The surface this minibinder covers, on a toxin from Actinomycetes, is a patchwork of helices, strands and loops, with acidic side chains surrounding a cluster of hydrophobic ones.

Target: MSFFDDDTAQPEEDFDRIEVDMTIKASVEDVWGIVAEPGWWVNDGPVGDHEVTRDEHGYYRVNDPEAGEWLVEKGDEDPMDIVSFRWYPLASDELPEDASTSIEISLSEEGSGIAVHVEESGFSAIAEDDASARSICEDELAMWEVALAAVKAHLEA

Starting binder: HSRRRLTRRERELEARIKEAIIALIEEYPAGNEGLAERGEELIELIRRSEDGGEIAEATRRFKNAVDRVRRSFKIKLFVLLKALRRVQE

This is the structural model for those sequences.
């Protein structure tokens, strides 16, 4: 009899969203003070200041001298629990309405520390095809891993 | 016909998007000034430092900065390319 095939395997990877988790041995207040700031993830160096201004429309303009300027819209938050952002790759009002991704960061207790859960989604809307969406998705996953590791190193030092 | 004519506003927007794409391409890889400065600082540290742990950490941070710039370039380019095709359709 013929072998069953892998069509019953898990669905193909979802290139519209990613999830990353990191447990940080610090107080919820210390973790929140970093991850609730708009655009904290843009810097890959030591956790610290980055140039952030708020424009006349309420967007945060986050400027990184190496990675460029980004727009971030801060959404709803429940302090010490969950915050959302919308992240715009293009920081220009003069170009057409640009695609954006949605970011959600939530905290929960895990052992003696805080589990940070990050979701980012919307890659299919900003990418022109599946290959581009996959490429962006993989890059963003790597970015979040580096960013969360930097926060962990900072707070656990 | 299947192709549509662009309005004057659409042609102007198309031109601005093309200029933004060209600017990205010219800036990368012609050298990011901030990244170049960090590279020079890393080289100076390597020359003067007797602490391999210090060198390894600085090298890791520099590599991460290089990777971040490449990711930033790619996502901005992909968004611009999608915007261009949308205008031209």
């Amino acid at each position: 009899m013929s072998f069953f095939d892998d069509d019953t395997a898990q669905p193909e990877e979802d290139f519209d969203r990613i999830e990353v988790d990191m447990t940080i041995k610090a107080s919820v207040e210390d973790v929140w003070g970093i991850v609730a700031e708009p655009g904290w993830w843009v810097n890959d160096g030591p956790v610290g200041d980055h140039e952030v201004t708020r424009d006349e429309h309420g967007y945060y303009r986050v400027n990184d001298p190496e990675a460029g300027e980004w727009l971030v819209e801060k959404g709803d938050e429940d302090p010490m629990d969950i915050v959302s952002f919308r992240w715009y790759p293009l920081a220009s009002d003069e170009l057409p309405e640009d695609a954006s991704t949605s970011i959600e960061i939530s905290l929960s207790e895990e052992g003696s520390g805080i589990a940070v859960h990050v979701e980012e989604s919307g890659f299919s809307a900003i990418a022109e095809d599946d290959a581009s969406a996959r490429s962006i998705c993989e890059d963003e996953l790597a970015m979040w891993e580096v960013a969360l590791a930097a926060v962990k190193a900072h707070l656990e030092a | 016909h299947s192709r549509r004519r662009l309005t004057r506003r659409e042609r102007e927007l198309e031109a601005r998007i093309k200029e933004a794409i060209i600017a990205l391409i010219e800036e990368y890889p012609a050298g990011n000034e901030g990244l170049a400065e960090r590279g020079e600082e890393l080289i100076e540290l390597i020359r003067r430092s007797e602490d391999g742990g210090e060198i390894a950490e600085a090298t890791r941070r520099f590599k991460n900065a290089v990777d971040r710039v490449r990711r930033s370039f790619k996502i901005k380019l992909f968004v611009l390319l999608k915007a261009l095709r949308r205008v031209q359709e």

Every structure and outcome here comes from a model's picture of the interface, with nothing measured at the bench. Mutations are always in the binder, whose second helix makes most of the starting contacts.

The first variant changes arginine 38 to asparagine, arginine 71 to histidine and lysine 76 to methionine. It is predicted to bind far more weakly than the starting design. Arg38 had formed a salt bridge with target Glu66, Arg71 lay against target Asp139 and Met143, and Lys76 hydrogen-bonded to the backbone of target Glu69 and Pro89. The variant has no reliable placement, so the cause is unclear, though shedding positive charge plausibly hurts on an acidic surface.

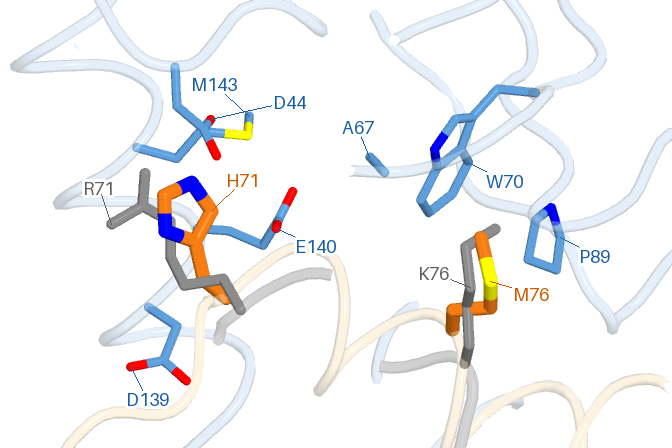
Lysine 76 to methionine and arginine 71 to histidine near target Trp70, Pro89 and Asp139, with old side chains gray, new ones orange and target residues blue. These views use one predicted model apiece and draw its polar contacts as dashes; only those that persist from model to model count as bonds in the text.

With lysine 76 to isoleucine and phenylalanine 78 to histidine, predicted affinity is again far lower. Isoleucine cannot make lysine's side-chain hydrogen bonds, and histidine is more polar than the ring that rested on target Ser132 and Ile136. Either could matter, and the model settles on no convincing pose.

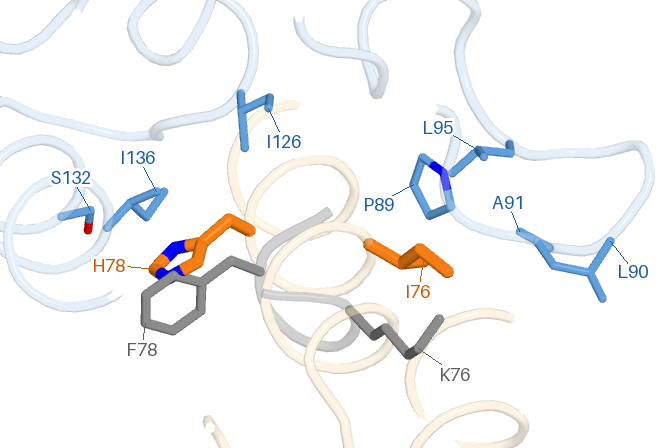
Lysine 76 to isoleucine and phenylalanine 78 to histidine, with target Pro89, Leu90, Ser132 and Ile136.

The model suggests that glycine 31 to arginine with isoleucine 75 to lysine leaves affinity higher than before. Arg31 reaches the backbone of target Pro65 and Glu66, where glycine had no steady contact. Lys75 keeps isoleucine's packing against target Trp70, Pro89 and Ile136 and adds salt bridges to target Glu120 and Glu140. Its long carbon chain and charged tip seem to suit this mixed site, though either mutation may drive the gain. Both are carried forward.

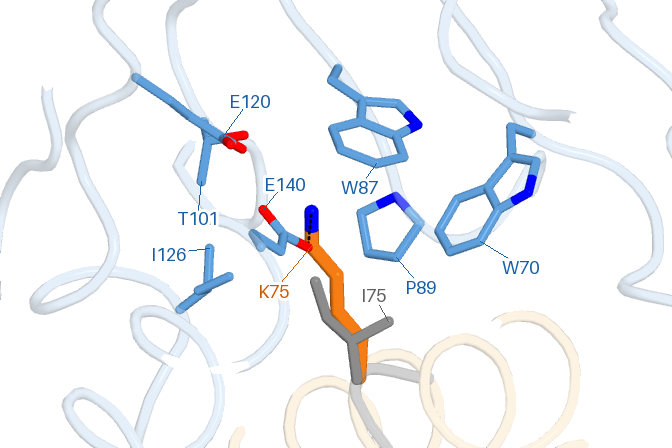
Isoleucine 75 to lysine among target Trp70, Pro89, Glu120 and Glu140.

For predicted binding, arginine 68 to tyrosine is very harmful. Arginine had paired with target Asp64 and Glu66, while tyrosine finds no lasting partner. The binder shifts and Arg38 loses its own salt bridge to target Glu66, so the damage appears to spread beyond the mutated site.

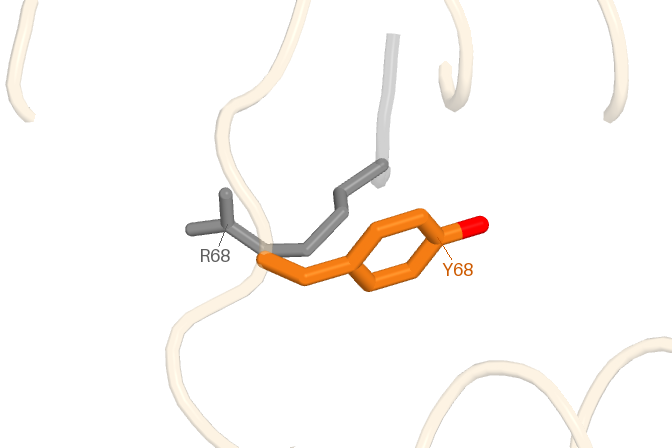
Arginine 68 to tyrosine, with the old binder laid onto the new pose.

Given arginine 68 to glutamate, the model expects improved binding, and this becomes the best design so far. Glu68 packs along target Asn43, Asp44, Glu66 and Ala67 and hydrogen-bonds to the Asp44 backbone, while binder Lys82 gains a bond to the backbone of target Ser124. These gains may offset placing a negative charge near target Asp44, Asp64 and Glu66, but the contacts do not fully explain the result.

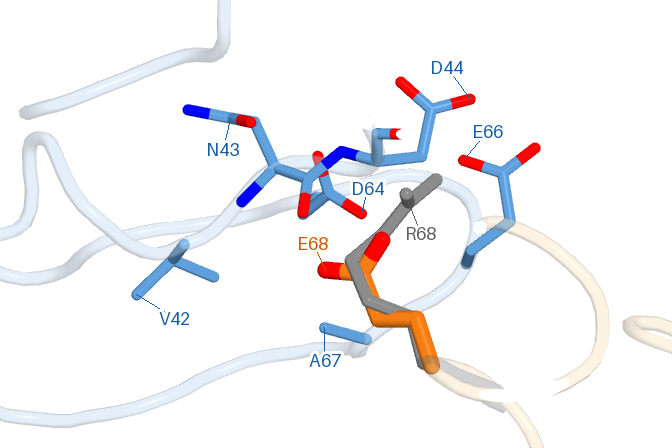
Arginine 68 to glutamate beside target Asn43, Asp44, Asp64 and Glu66.

Next come glutamate 68 to lysine and arginine 70 to glycine. This binder is predicted to bind far more weakly than the best design so far, and it has no dependable pose. Lysine might seem a natural match for the acidic patch, but glycine removes Arg70's salt bridge to target Asp139 and tends to destabilize helices. The two effects cannot be separated.

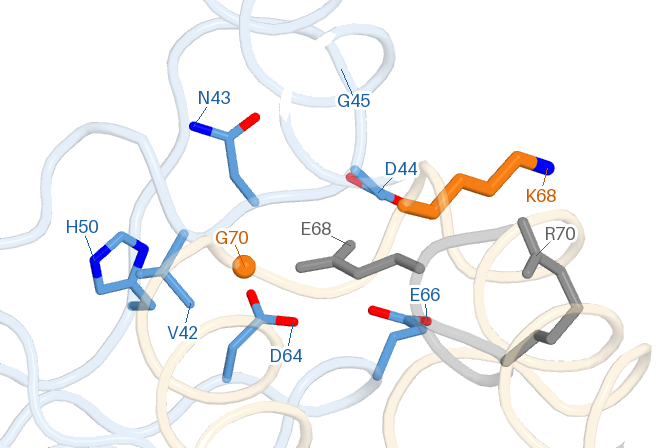
Glutamate 68 to lysine and arginine 70 to glycine, laid onto the earlier design's pose, with target Asp44, Asp64 and Glu66.

Seemingly, isoleucine 22 to alanine leaves computed affinity about the same. Neither side chain on the first helix makes steady contact with the target, which probably explains the indifference. The design keeps Ile22 for now.

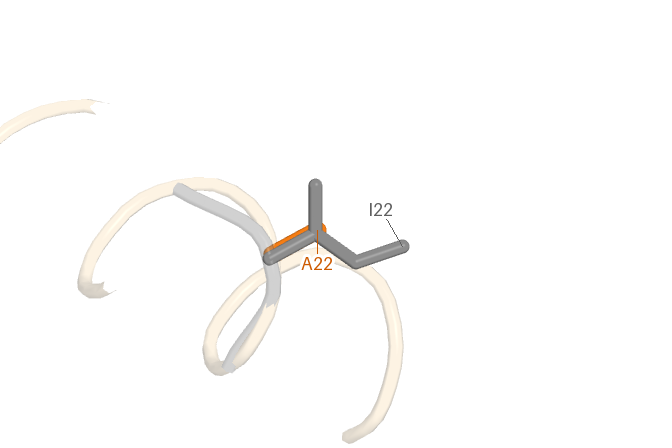
Isoleucine 22 to alanine, with no target residue close enough to draw.

The model suggests that lysine 76 to leucine with phenylalanine 78 to leucine leaves affinity far lower, with no trustworthy placement. Leucine keeps both sites hydrophobic but offers neither lysine's bonds to the target backbone nor phenylalanine's broad face against target Ile136. Greasiness alone appears insufficient at one site or both.

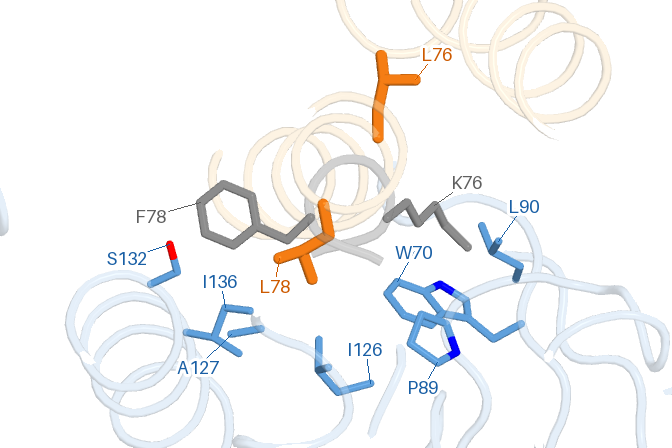
Lysine 76 to leucine and phenylalanine 78 to leucine, laid onto the earlier design's pose, with target Trp70, Pro89 and Ile136.

Together, arginine 16 to isoleucine, arginine 31 to glutamate and glutamate 68 to tyrosine are very harmful to modelled binding. Position 16 loses its salt bridge to target Glu94, and position 31 trades a backbone bond to target Pro65 for an acid resting against target Glu66. Tyr68 does fit this time, hydrogen-bonding to target Asp64, so the lost arginines may account for part of the decline.

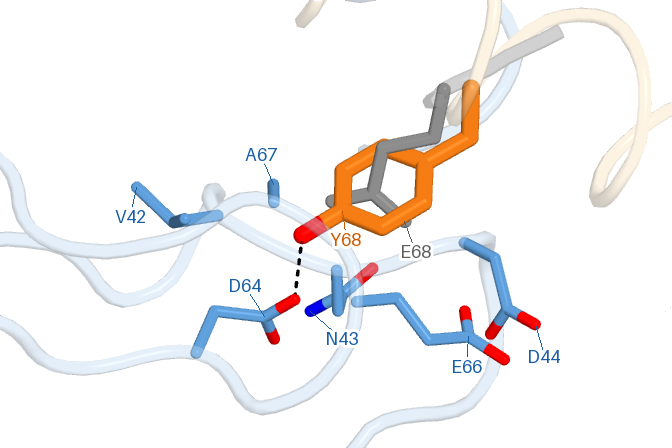
Glutamate 68 to tyrosine with target Val42, Asp44, Asp64 and Glu66.

Given asparagine 64 to methionine and lysine 82 to serine, the model expects diminished binding. Met64 only grazes target Val146, against which asparagine had packed. Lys82 had hydrogen-bonded to the backbone of target Ser124, Ala125 and Ala127, and serine retains only the Ala125 bond, presumably because it is too short to span the site.

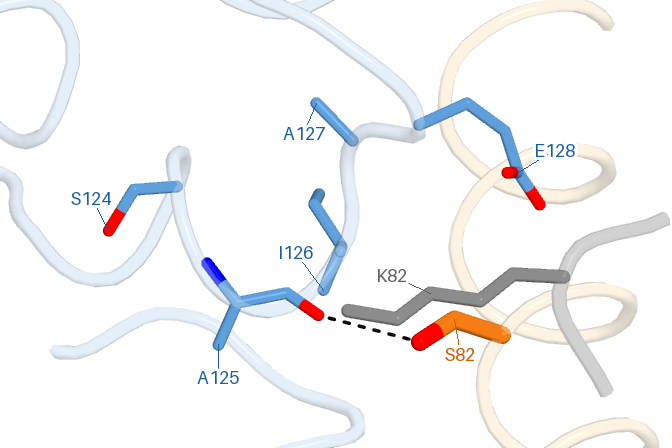
Lysine 82 to serine beside target Ser124, Ala125, Ile126, Ala127 and Glu128.

Another variant combines glutamate 27 to asparagine with valine 79 to tryptophan. It is predicted to bind far more weakly. Position 27 stays out of steady contact. Valine had nestled against target Pro89, Leu90 and Ile126, whereas tryptophan pushes toward target Trp70, Trp87 and Thr101. The pose shifts, and binder Arg31 and Arg38 lose polar contacts. The large ring probably gains local packing at the expense of the overall fit.

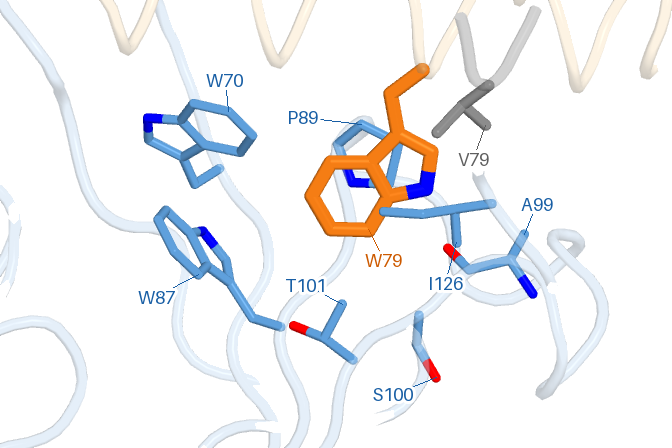
Valine 79 to tryptophan among target Trp70, Trp87, Pro89, Thr101 and Ile126.

With isoleucine 22 to alanine, glycine 34 to lysine and glutamate 68 to arginine, predicted affinity is higher, and all three are kept. Arg68 replaces like-charge contacts with salt bridges to target Asp44, Asp64 and Glu66, and binder Arg31 gains a bond to the Glu66 backbone. Yet glutamate beat arginine earlier, so context seems to matter. Ala22 was neutral alone. Lys34 has no steady target contact, but could firm up its helix or add useful charge.

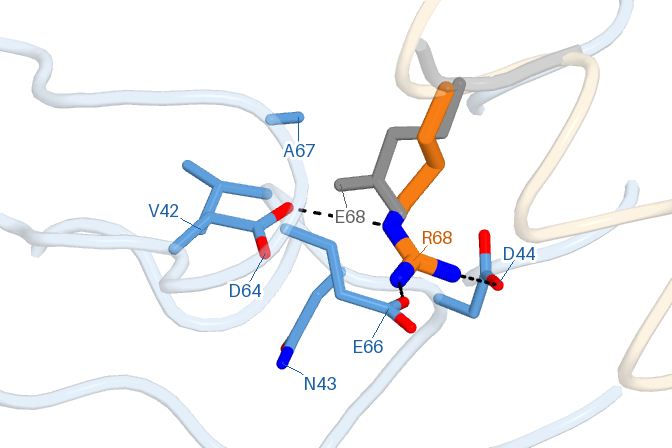
Glutamate 68 to arginine facing target Asp44, Asp64 and Glu66.

The model suggests that arginine 68 to aspartate, lysine 75 to isoleucine and arginine 86 to lysine leave affinity lower than before. Asp68 gives up arginine's salt bridges and sits near the like-charged target Asp64, without the packing glutamate achieved. Ile75 keeps the hydrophobic contacts but cannot pair with target Glu120 and Glu140. Lys86 merely brushes target Asp98, so the first two mutations are the likelier causes.

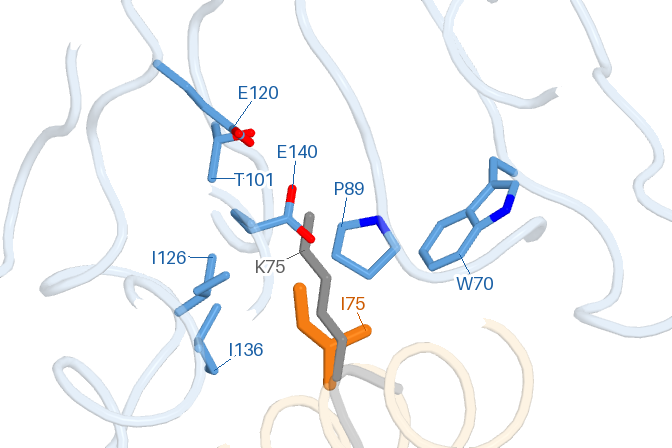
Lysine 75 to isoleucine with target Trp70, Pro89, Glu120 and Glu140.

For predicted binding, arginine 70 to glutamate is harmful. The salt bridge to target Asp139 disappears, and glutamate finds no replacement partner. Since this mutation comes alone, it is good evidence that a positive charge helps here.

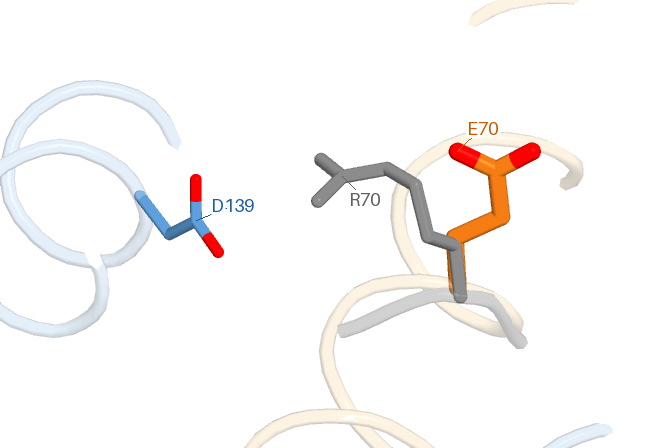
Arginine 70 to glutamate near target Asp139.

Given arginine 38 to histidine, valine 69 to aspartate and arginine 70 to isoleucine, the model expects greatly diminished binding. His38 reduces a salt bridge with target Glu66 to a hydrogen bond, Asp69 loses valine's packing on target Glu66 and Ala67, and Ile70 abandons target Asp139. All three may contribute.

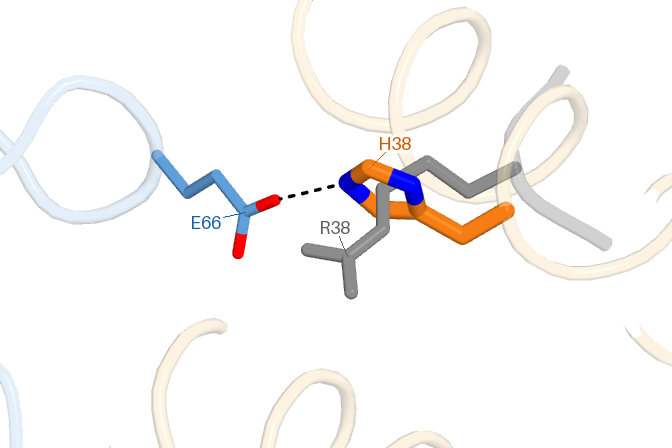
Arginine 38 to histidine beside target Glu66.

The best design overall therefore carries isoleucine 22 to alanine, glycine 31 to arginine, glycine 34 to lysine and isoleucine 75 to lysine, with position 68 back at its original arginine. Its modelled interface is confident, and it is predicted to bind far better than the start.

Final binder: HSRRRLTRRERELEARIKEAIAALIEEYPARNEKLAERGEELIELIRRSEDGGEIAEATRRFKNAVDRVRRSFKKKLFVLLKALRRVQE

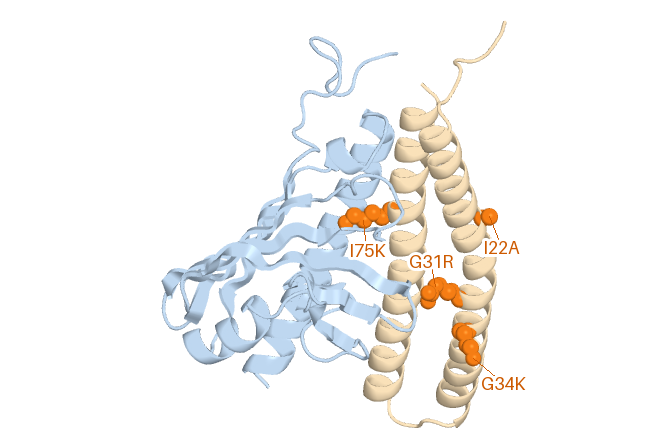
The final complex, with the target pale blue, the binder pale orange and side chains that differ from the start as orange spheres.

The predictions favor long, positively charged side chains that can both pack and make polar contacts. Binder Arg31, Arg38 and Arg68 engage the acidic patch around target Glu66, although glutamate also works at 68. Binder Arg70 and Lys74 pair with target Asp139, Lys75 reaches target Glu120 and Glu140, and Lys76 and Lys82 bond to the target's backbone. Among these charges, compact Val69 and Val79 and aromatic Phe78 supply hydrophobic packing. The changes to avoid are tyrosine at 68 and loss of the positive charge at 70. On evidence from combined mutations only, the predictions also disfavor hydrophobic replacements for Lys76, smaller substitutes for Phe78 or Lys82, and a bulky ring at 79.